# An antibody Fv against ClpS, one side chain at a time

The target is ClpS, the ATP-dependent Clp protease adapter protein: MSQKTVHDQDNALLLETGNTKVAPPPRYQVLLLNDDYTPMDFVIVVLQQFFAMDLKKATQVMLHVHTRGCGVCGFYTREVAESKVAQVNEFSRIHQHPLLCTMKQA

The starting antibody Fv is: VH: QVQLVQSGAEVKKPGASVKVSCKAFGYTFTDDIMHWVRQAPGQGLEWVGWINPESGRTNYAQKFQGRVTMTRDTSISTAYMELSRLRSDDTAVYYCARTIDDPYLDGTFKYWGQGTMVTVSS VL: DIQMTQSPSSVSASVGDRVTIACRASQSSVGLANWYQQRPGKAPQLLIYATDDLHSGVPSRFSGSGSGTDFTLTINSLQPEDFATYYCQQLYSDEFTFGGGTKLEIK

This is the structural model for those sequences.
């Protein structure tokens, strides 16, 4: 079962254009994992910079990661999700934090 | 709909322990963090800690580290807060509280139990 | 730990007045604050979450604002049912600390 980032309309959307049929591409969720060492301020910066969250949303997601062990940062195509994961993990390494970003199919 | 029902009032002597229960109704117990907040008579609200019912992971206010233990029993949708080595200044109403109906609004308490009065007196 | 300094500790006001309650966090990068109303003998009730979002069923005379370390609750056109104690709560750190409370008394 896949998840969508936009209004969930309870319908599988099948697009028909001429002689072709287009299914929506599979979505991947990008996740941040909690650890005991990464500062909360750094997590907020990551969410704002790489996931386009404003301060309110970034704070909410950071708290969720802290309390729940992980949190969803967004839903993307596979290629975009892979890029986000790589960017965040490299940013964390450069700033010497163990923050781990991962992805899984929604 | 969502309801948090707490155990009844307790009277304890200094040095004893108390265990307050909070039974959840109207939602999937393991989907939300459970918080505990206390209020001494005539005083303000004081956050005690939280438990994640799914994992059992906890986080306590530093003031209570070493004296508080939060647990849960998922089979009966019940959270517990145990406070040991009670002192007279632990006399308070103890509330359990659950977040608003948005999983990304942890720490925002829409649903509160009715409160449990714990009186510590010699 | 982040301390929340709430002021005033009490205020007396008349029906129809505008009341402003302030809350200040000790740390300069606090992101969000919540506001609760507590009537005598009752559990607190959520009024405002995420600094400025009005909880469902709360009258529009209540509003929240703020950023950084400074947050305010405003009650426009005070009503008799608004007699209560008000608490702010910070959401920044791994402790969810409350302000000391503001007791609102109706003249």
């Amino acid at each position: 079962m896949s998840q969508k980032t936009v209004h969930d309309q309870d319908n599988a959307l099948l697009l028909e254009t001429g002689n072709t049929k287009v299914a929506p591409p599979p979505r991947y969720q990008v996740l941040l994992l909690n650890d005991d060492y990464t500062p909360m301020d750094f997590v907020i910066v990551v969410l704002q910079q790489f996931f386009a969250m404003d301060l309110k949303k970034a704070t909410q997601v950071m708290l969720h990661v802290h309390t729940r062990g992980c949190g969803v940062c967004g839903f993307y195509t596979r290629e975009v999700a892979e890029s986000k994961v790589a960017q965040v993990n490299e940013f964390s390494r450069i700033h010497q934090h163990p923050l781990l970003c991962t992805m899984k199919q929604a | 709909q969502v309801q948090l029902v707490q155990s009844g009032a307790e009277v304890k002597k200094p040095g004893a322990s108390v265990k307050v229960s909070c039974k959840a109704f109207g939602y999937t117990f393991t989907d939300d963090i459970m918080h505990w907040v206390r209020q001494a008579p005539g005083q303000g609200l004081e956050w005690v800690g939280w438990i994640n019912p799914e994992s059992g992971r906890t986080n306590y206010a530093q003031k209570f580290q070493g004296r508080v233990t939060m647990t849960r029993d998922t089979s009966i949708s019940t959270a517990y807060m145990e406070l040991s080595r009670l002192r007279s200044d632990d006399t308070a109403v103890y509330y359990c509280a659950r977040t608003i109906d948005d999983p990304y609004l942890d720490g925002t308490f829409k649903y509160w139990g009715q409160g449990t009065m714990v009186t510590v007196s010699s | 730990d982040i301390q929340m300094t709430q002021s005033p500790s009490s205020v007396s006001a008349s029906v129809g007045d505008r009341v402003t309650i302030a809350c200040r966090a000790s740390q300069s990068s606090v992101g969000l604050a919540n506001w609760y109303q507590q009537r005598p003998g009752k559990a607190p009730q959520l009024l405002i979450y995420a600094t400025d979002d009005l909880h469902s069923g709360v009258p529009s005379r209540f509003s929240g604002s703020g950023s950084g370390t400074d947050f305010t609750l405003t009650i426009n056109s005070l009503q008799p049912e608004d007699f209560a104690t008000y608490y702010c709560q910070q959401l920044y750190s791994d402790e969810f600390t409350f302000g000391g409370g503001t007791k609102l008394e109706i003249k």

Antibody residues carry HC or LC for the heavy or light chain, and residues without a prefix belong to ClpS. Numbering is sequential along each chain, without an antibody numbering scheme. Every structure and binding effect here is computed, not measured.

The site is mostly helical, centred on ClpS residues L55 to R68, with M40 and the loop before it alongside. The heavy chain covers the end bearing H64, T67 and R68, while the light chain covers K56, T59 and L63 and reaches across to M40 and H66. Each design makes one replacement in the parent sequence, meaning the best so far, and is ranked against it.

## CDR-H3

On this prediction, HC T99D would leave binding about the same. Neither threonine nor aspartate makes a lasting contact with ClpS from this position at the base of the loop. Elsewhere LC V30 settles against T59, to no evident advantage, and the parent sequence stands.

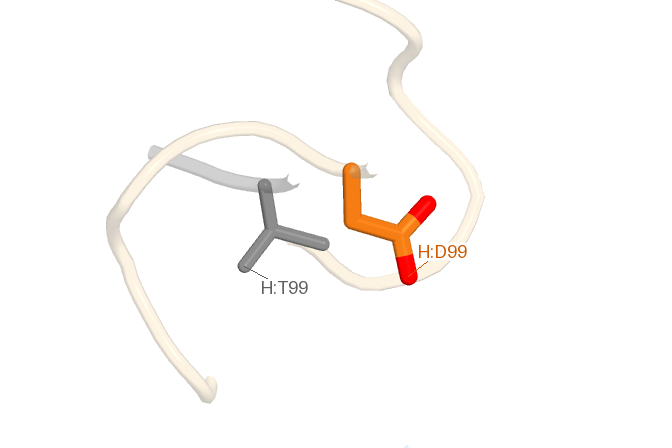
HC T99D, with the old side chain gray and the new one orange; ClpS residues, blue in the close-ups, are too distant to appear here. These views use one predicted model apiece and draw its polar contacts as dashes; only those that persist from model to model count as bonds in the text.

HC D106Y and the parent sequence come out roughly equivalent in predicted binding. The aspartate hydrogen-bonds to H64 and T67 and forms a salt bridge with R68, whereas tyrosine lies against L63 and H64. R68 also loses its salt bridge to HC D32, but finds HC E54 and the backbone of HC T30. The new packing and new partners plausibly offset the losses. The aspartate stays.

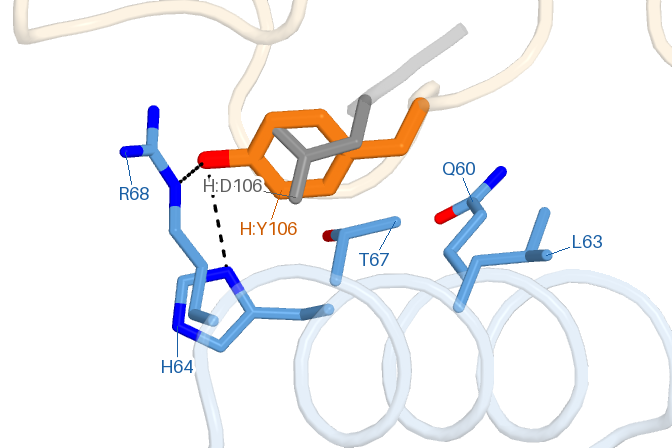
HC D106Y beside ClpS Q60, L63, H64, T67 and R68.

## CDR-L3 and the surface around M40 and L63

The LC L91K variant is predicted to bind ClpS less tightly than the parent sequence. The leucine only grazes T59 and L63, yet with lysine the complex cannot be placed reliably, so there are no new contacts to read. One possibility is that a charge sits poorly in a partly buried position. Leucine is retained.

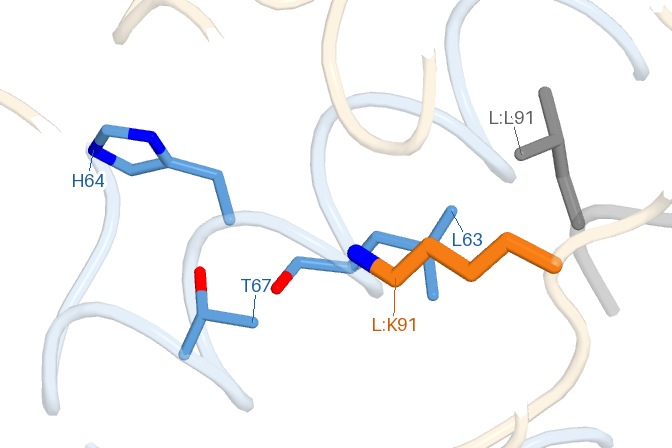
LC L91K, laid onto the pose of the parent sequence, with ClpS L63, H64 and T67.

LC D94Y gives a large gain in predicted affinity and is carried forward. Tyrosine rests against M40 and H66, just as aspartate does, but an aromatic ring probably suits a methionine and a histidine ring much better than a carboxylate, which is costly to strip of water. The neighbouring heavy chain also engages further: HC W50 packs against H66, HC N59 hydrogen-bonds to it, and HC R57 bonds to the backbone of T67. Some of the gain may come through these neighbours.

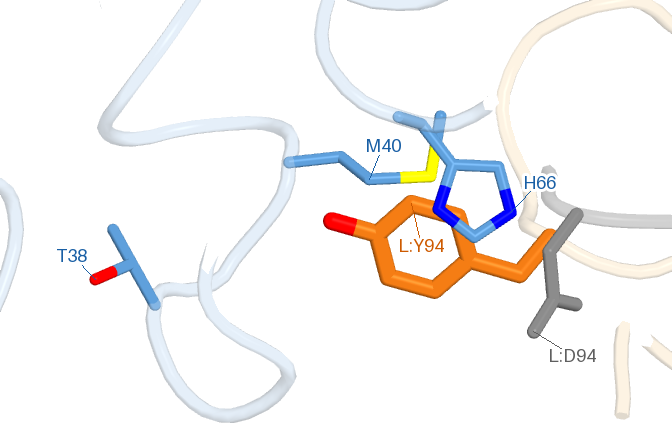
LC D94Y with ClpS T38, M40 and H66.

By the calculation, LC F96T would weaken binding relative to this new parent sequence. Phenylalanine covers L63, while the shorter, more polar threonine holds no steady contact, and the bond from HC R57 to the T67 backbone goes too. Losing hydrophobic contact with L63 is the likely cost, and the replacement is dropped.

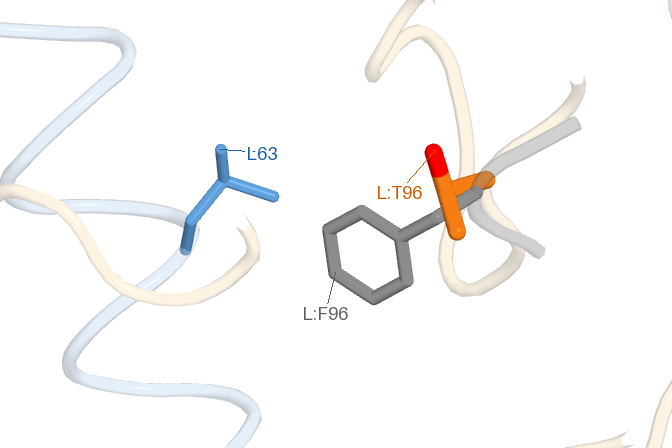
LC F96T and ClpS L63.

## CDR-H2 and the T67 backbone

Set against the parent sequence, HC N52T is far weaker in predicted binding. Asparagine hydrogen-bonds to the backbone of T67, but so does threonine, so the contacts do not explain the drop. A shorter, branched side chain might make that bond only at some cost to the loop's geometry. Asparagine stays.

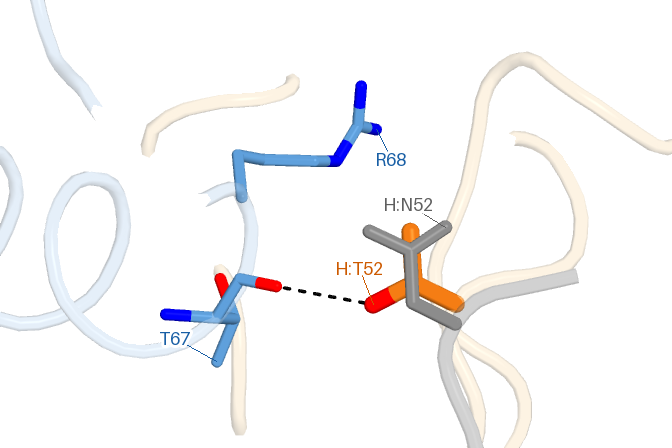
HC N52T next to ClpS T67 and R68.

## CDR-L1 and CDR-L2 around K56

The LC A50W variant is expected to bind about as tightly as the parent sequence and is not adopted. Alanine touches K56, and tryptophan keeps that contact while extending to Q60. There seems to be room for a large ring, but little reward for laying it over these polar side chains.

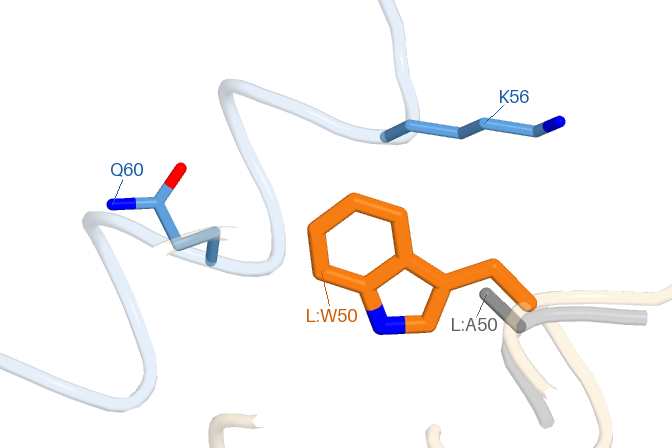
LC A50W with ClpS K56 and Q60.

LC L32K brings a large loss of predicted affinity. The leucine lies against K56 and T59, whereas the lysine variant yields no dependable binding geometry. A reasonable inference is that it puts a positive charge beside K56, where leucine offers a nonpolar surface to the hydrocarbon stem of that side chain. The parent sequence is unchanged.

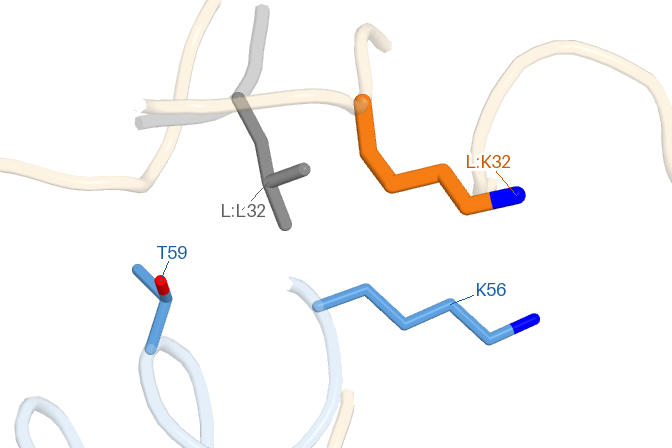
LC L32K with ClpS K56 and T59.

As modelled, LC G31M would make binding weaker. Glycine only brushes L55, and methionine finds no stable contact despite its length; across the interface, HC R57 loses its bond to the T67 backbone. The loop may depend on glycine's small size or backbone freedom, though the contacts cannot establish that. Glycine is kept.

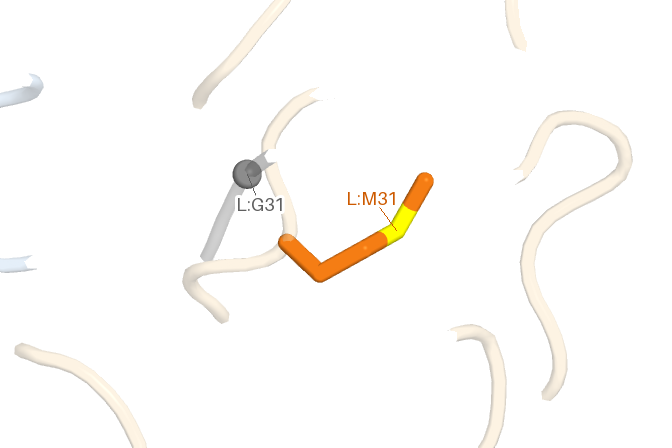
LC G31M, with no ClpS residue near enough to be drawn.

## The margins near M40 and R68

Compared with the parent sequence, LC S93N is stronger in predicted binding. Serine and asparagine alike make only glancing contact with M40, and the differences appear around them: LC L91 now packs against M40, LC Y94 against P39, and LC V30 against T59. This suggests an indirect effect, with asparagine helping to seat CDR-L3 and its neighbour. LC S93N joins LC D94Y in the parent sequence.

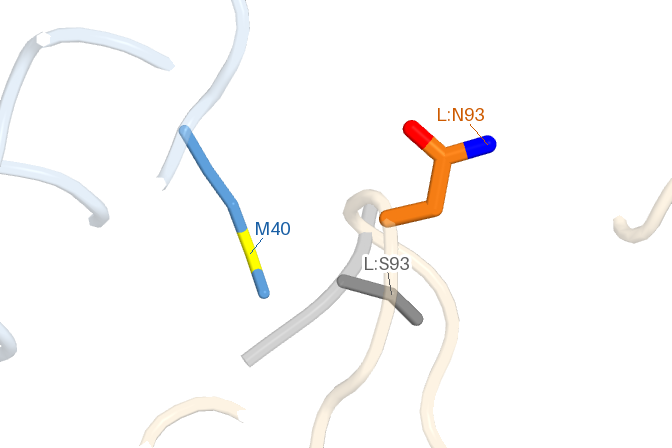
LC S93N beside ClpS M40.

The complex with the HC D32A variant is predicted to be tighter than that with the parent sequence. This CDR-H1 aspartate forms a salt bridge with R68 in the starting design, but in the current parent sequence it hardly reaches R68, and the same is true of alanine. In CDR-H3, the backbone of HC P103 gains a hydrogen bond to H64 and HC D106 packs against T67, while LC L32 gives up a contact with L55. Removing an underused charge from an acidic neighbourhood may let CDR-H3 settle better. This replacement is also carried forward.

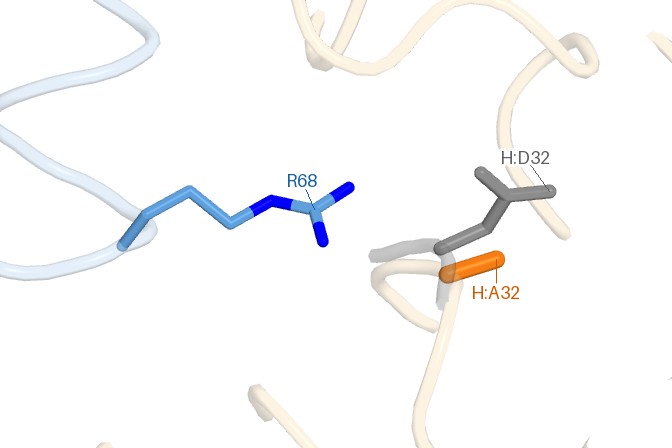
HC D32A beside ClpS R68.

## Along the helix from K56 to R68

LC L32V leaves predicted affinity about level. Leucine spans K56 and T59, and the shorter valine keeps only K56. Taken with the lysine variant, this suggests that nonpolar character matters more here than reaching T59. Leucine remains in the parent sequence.

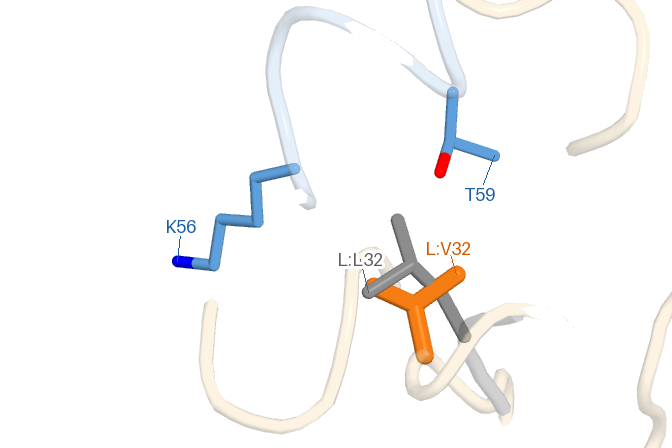
LC L32V with ClpS K56 and T59.

On this prediction, HC D106W would weaken binding. Aspartate packs against L63 and T67, hydrogen-bonds to T67 and pairs with R68; tryptophan instead lies along T59, Q60 and L63. Although LC L32 regains L55, packing is lost between HC I33 and R68, HC Y104 and H64, and HC L105 and Q60. Since tyrosine is tolerated here in an earlier parent sequence, the missing charge is probably not the whole cause, and the bulkier indole may be dislodging its neighbours. Aspartate is retained.

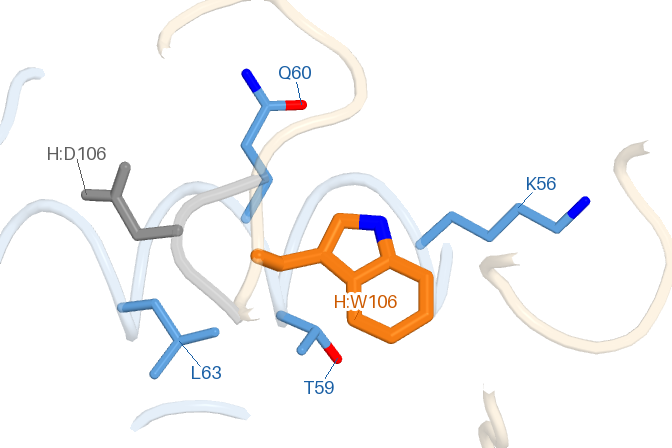
HC D106W, with the old binder laid onto the new pose, beside ClpS K56, T59, Q60 and L63.

LC A50W, now set against the updated parent sequence, is roughly equivalent in predicted binding. Where alanine meets only K56, tryptophan covers K56, T59 and Q60. However, LC L32 loses its hold on K56 and T59, and LC D52 loses its salt bridge to K56. The ring appears largely to take over surface already in use, and alanine stays.

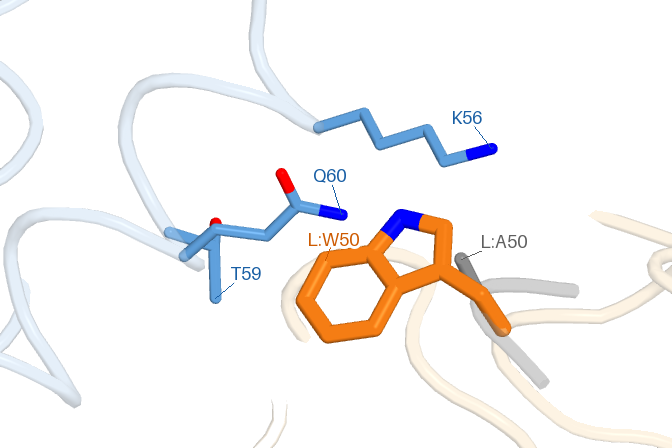
LC A50W with ClpS K56, T59 and Q60.

The LC F96M variant is computed to bind about as tightly as the parent sequence. Methionine preserves the contact with L63 that phenylalanine makes and threonine loses, so the position seems to need hydrophobic reach more than an aromatic ring. Phenylalanine is kept.

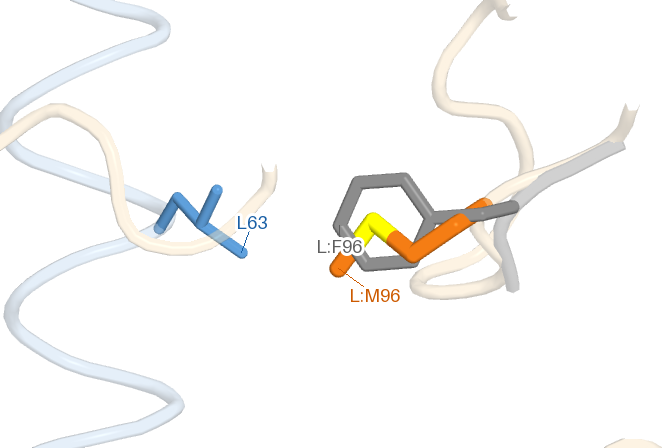
LC F96M and ClpS L63.

HC A32P gives much the same predicted affinity and is not adopted. Proline, like alanine, only skims R68. Their similar performance fits the idea that the earlier gain at this position comes from removing aspartate more than from anything particular to alanine.

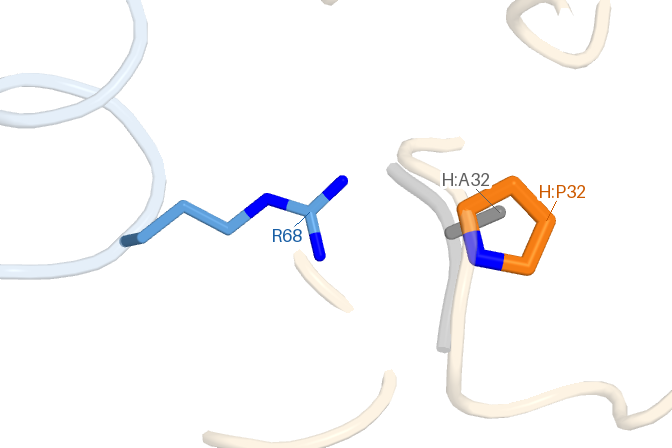
HC A32P beside ClpS R68.

## The whole interface

The best design of the series combines LC D94Y, LC S93N and HC D32A. It ranks far above the start in predicted binding, and its interface is modelled with confidence.

Its sequence is: VH: QVQLVQSGAEVKKPGASVKVSCKAFGYTFTDAIMHWVRQAPGQGLEWVGWINPESGRTNYAQKFQGRVTMTRDTSISTAYMELSRLRSDDTAVYYCARTIDDPYLDGTFKYWGQGTMVTVSS VL: DIQMTQSPSSVSASVGDRVTIACRASQSSVGLANWYQQRPGKAPQLLIYATDDLHSGVPSRFSGSGSGTDFTLTINSLQPEDFATYYCQQLYNYEFTFGGGTKLEIK

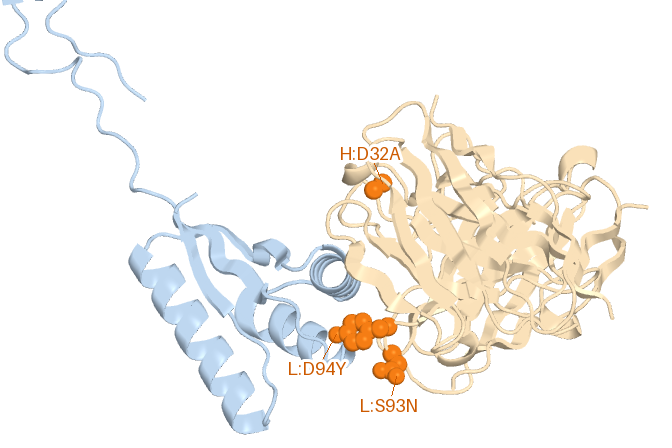
The final complex, with ClpS pale blue, the antibody pale orange and the side chains that differ from the start as orange spheres.

Around M40 and H66, the predictions favor an aromatic side chain over an acid at LC 94. In the final model, tyrosine there packs against P39, M40, M62 and H66 and hydrogen-bonds to the backbone of T38 and M40. Beside it they prefer asparagine to serine at LC 93 and leucine to lysine at LC 91. L63 calls for a sizeable hydrophobic partner at LC 96, either phenylalanine or methionine.

At the T67 and R68 end, the modelled interface combines packing from HC I33 and HC W50 with polar contacts from HC D31, HC N52, HC R57, HC N59 and HC D106, while HC Y104 and HC L105 cover the helix near Q60. The predictions favor asparagine at HC 52, aspartate or possibly tyrosine at HC 106, and a small uncharged residue at HC 32. At the other end, they favor leucine or valine at LC 32 and glycine at LC 31, with the acids LC D52 and LC D53, never varied here, pairing with K56.

They argue against lysine at LC 32 or LC 91, threonine at HC 52 or LC 96, methionine at LC 31 and tryptophan at HC 106. Extra bulk at LC 50 earns nothing: on these predictions, ClpS rewards side chains that match its surface and let the neighbouring loops engage.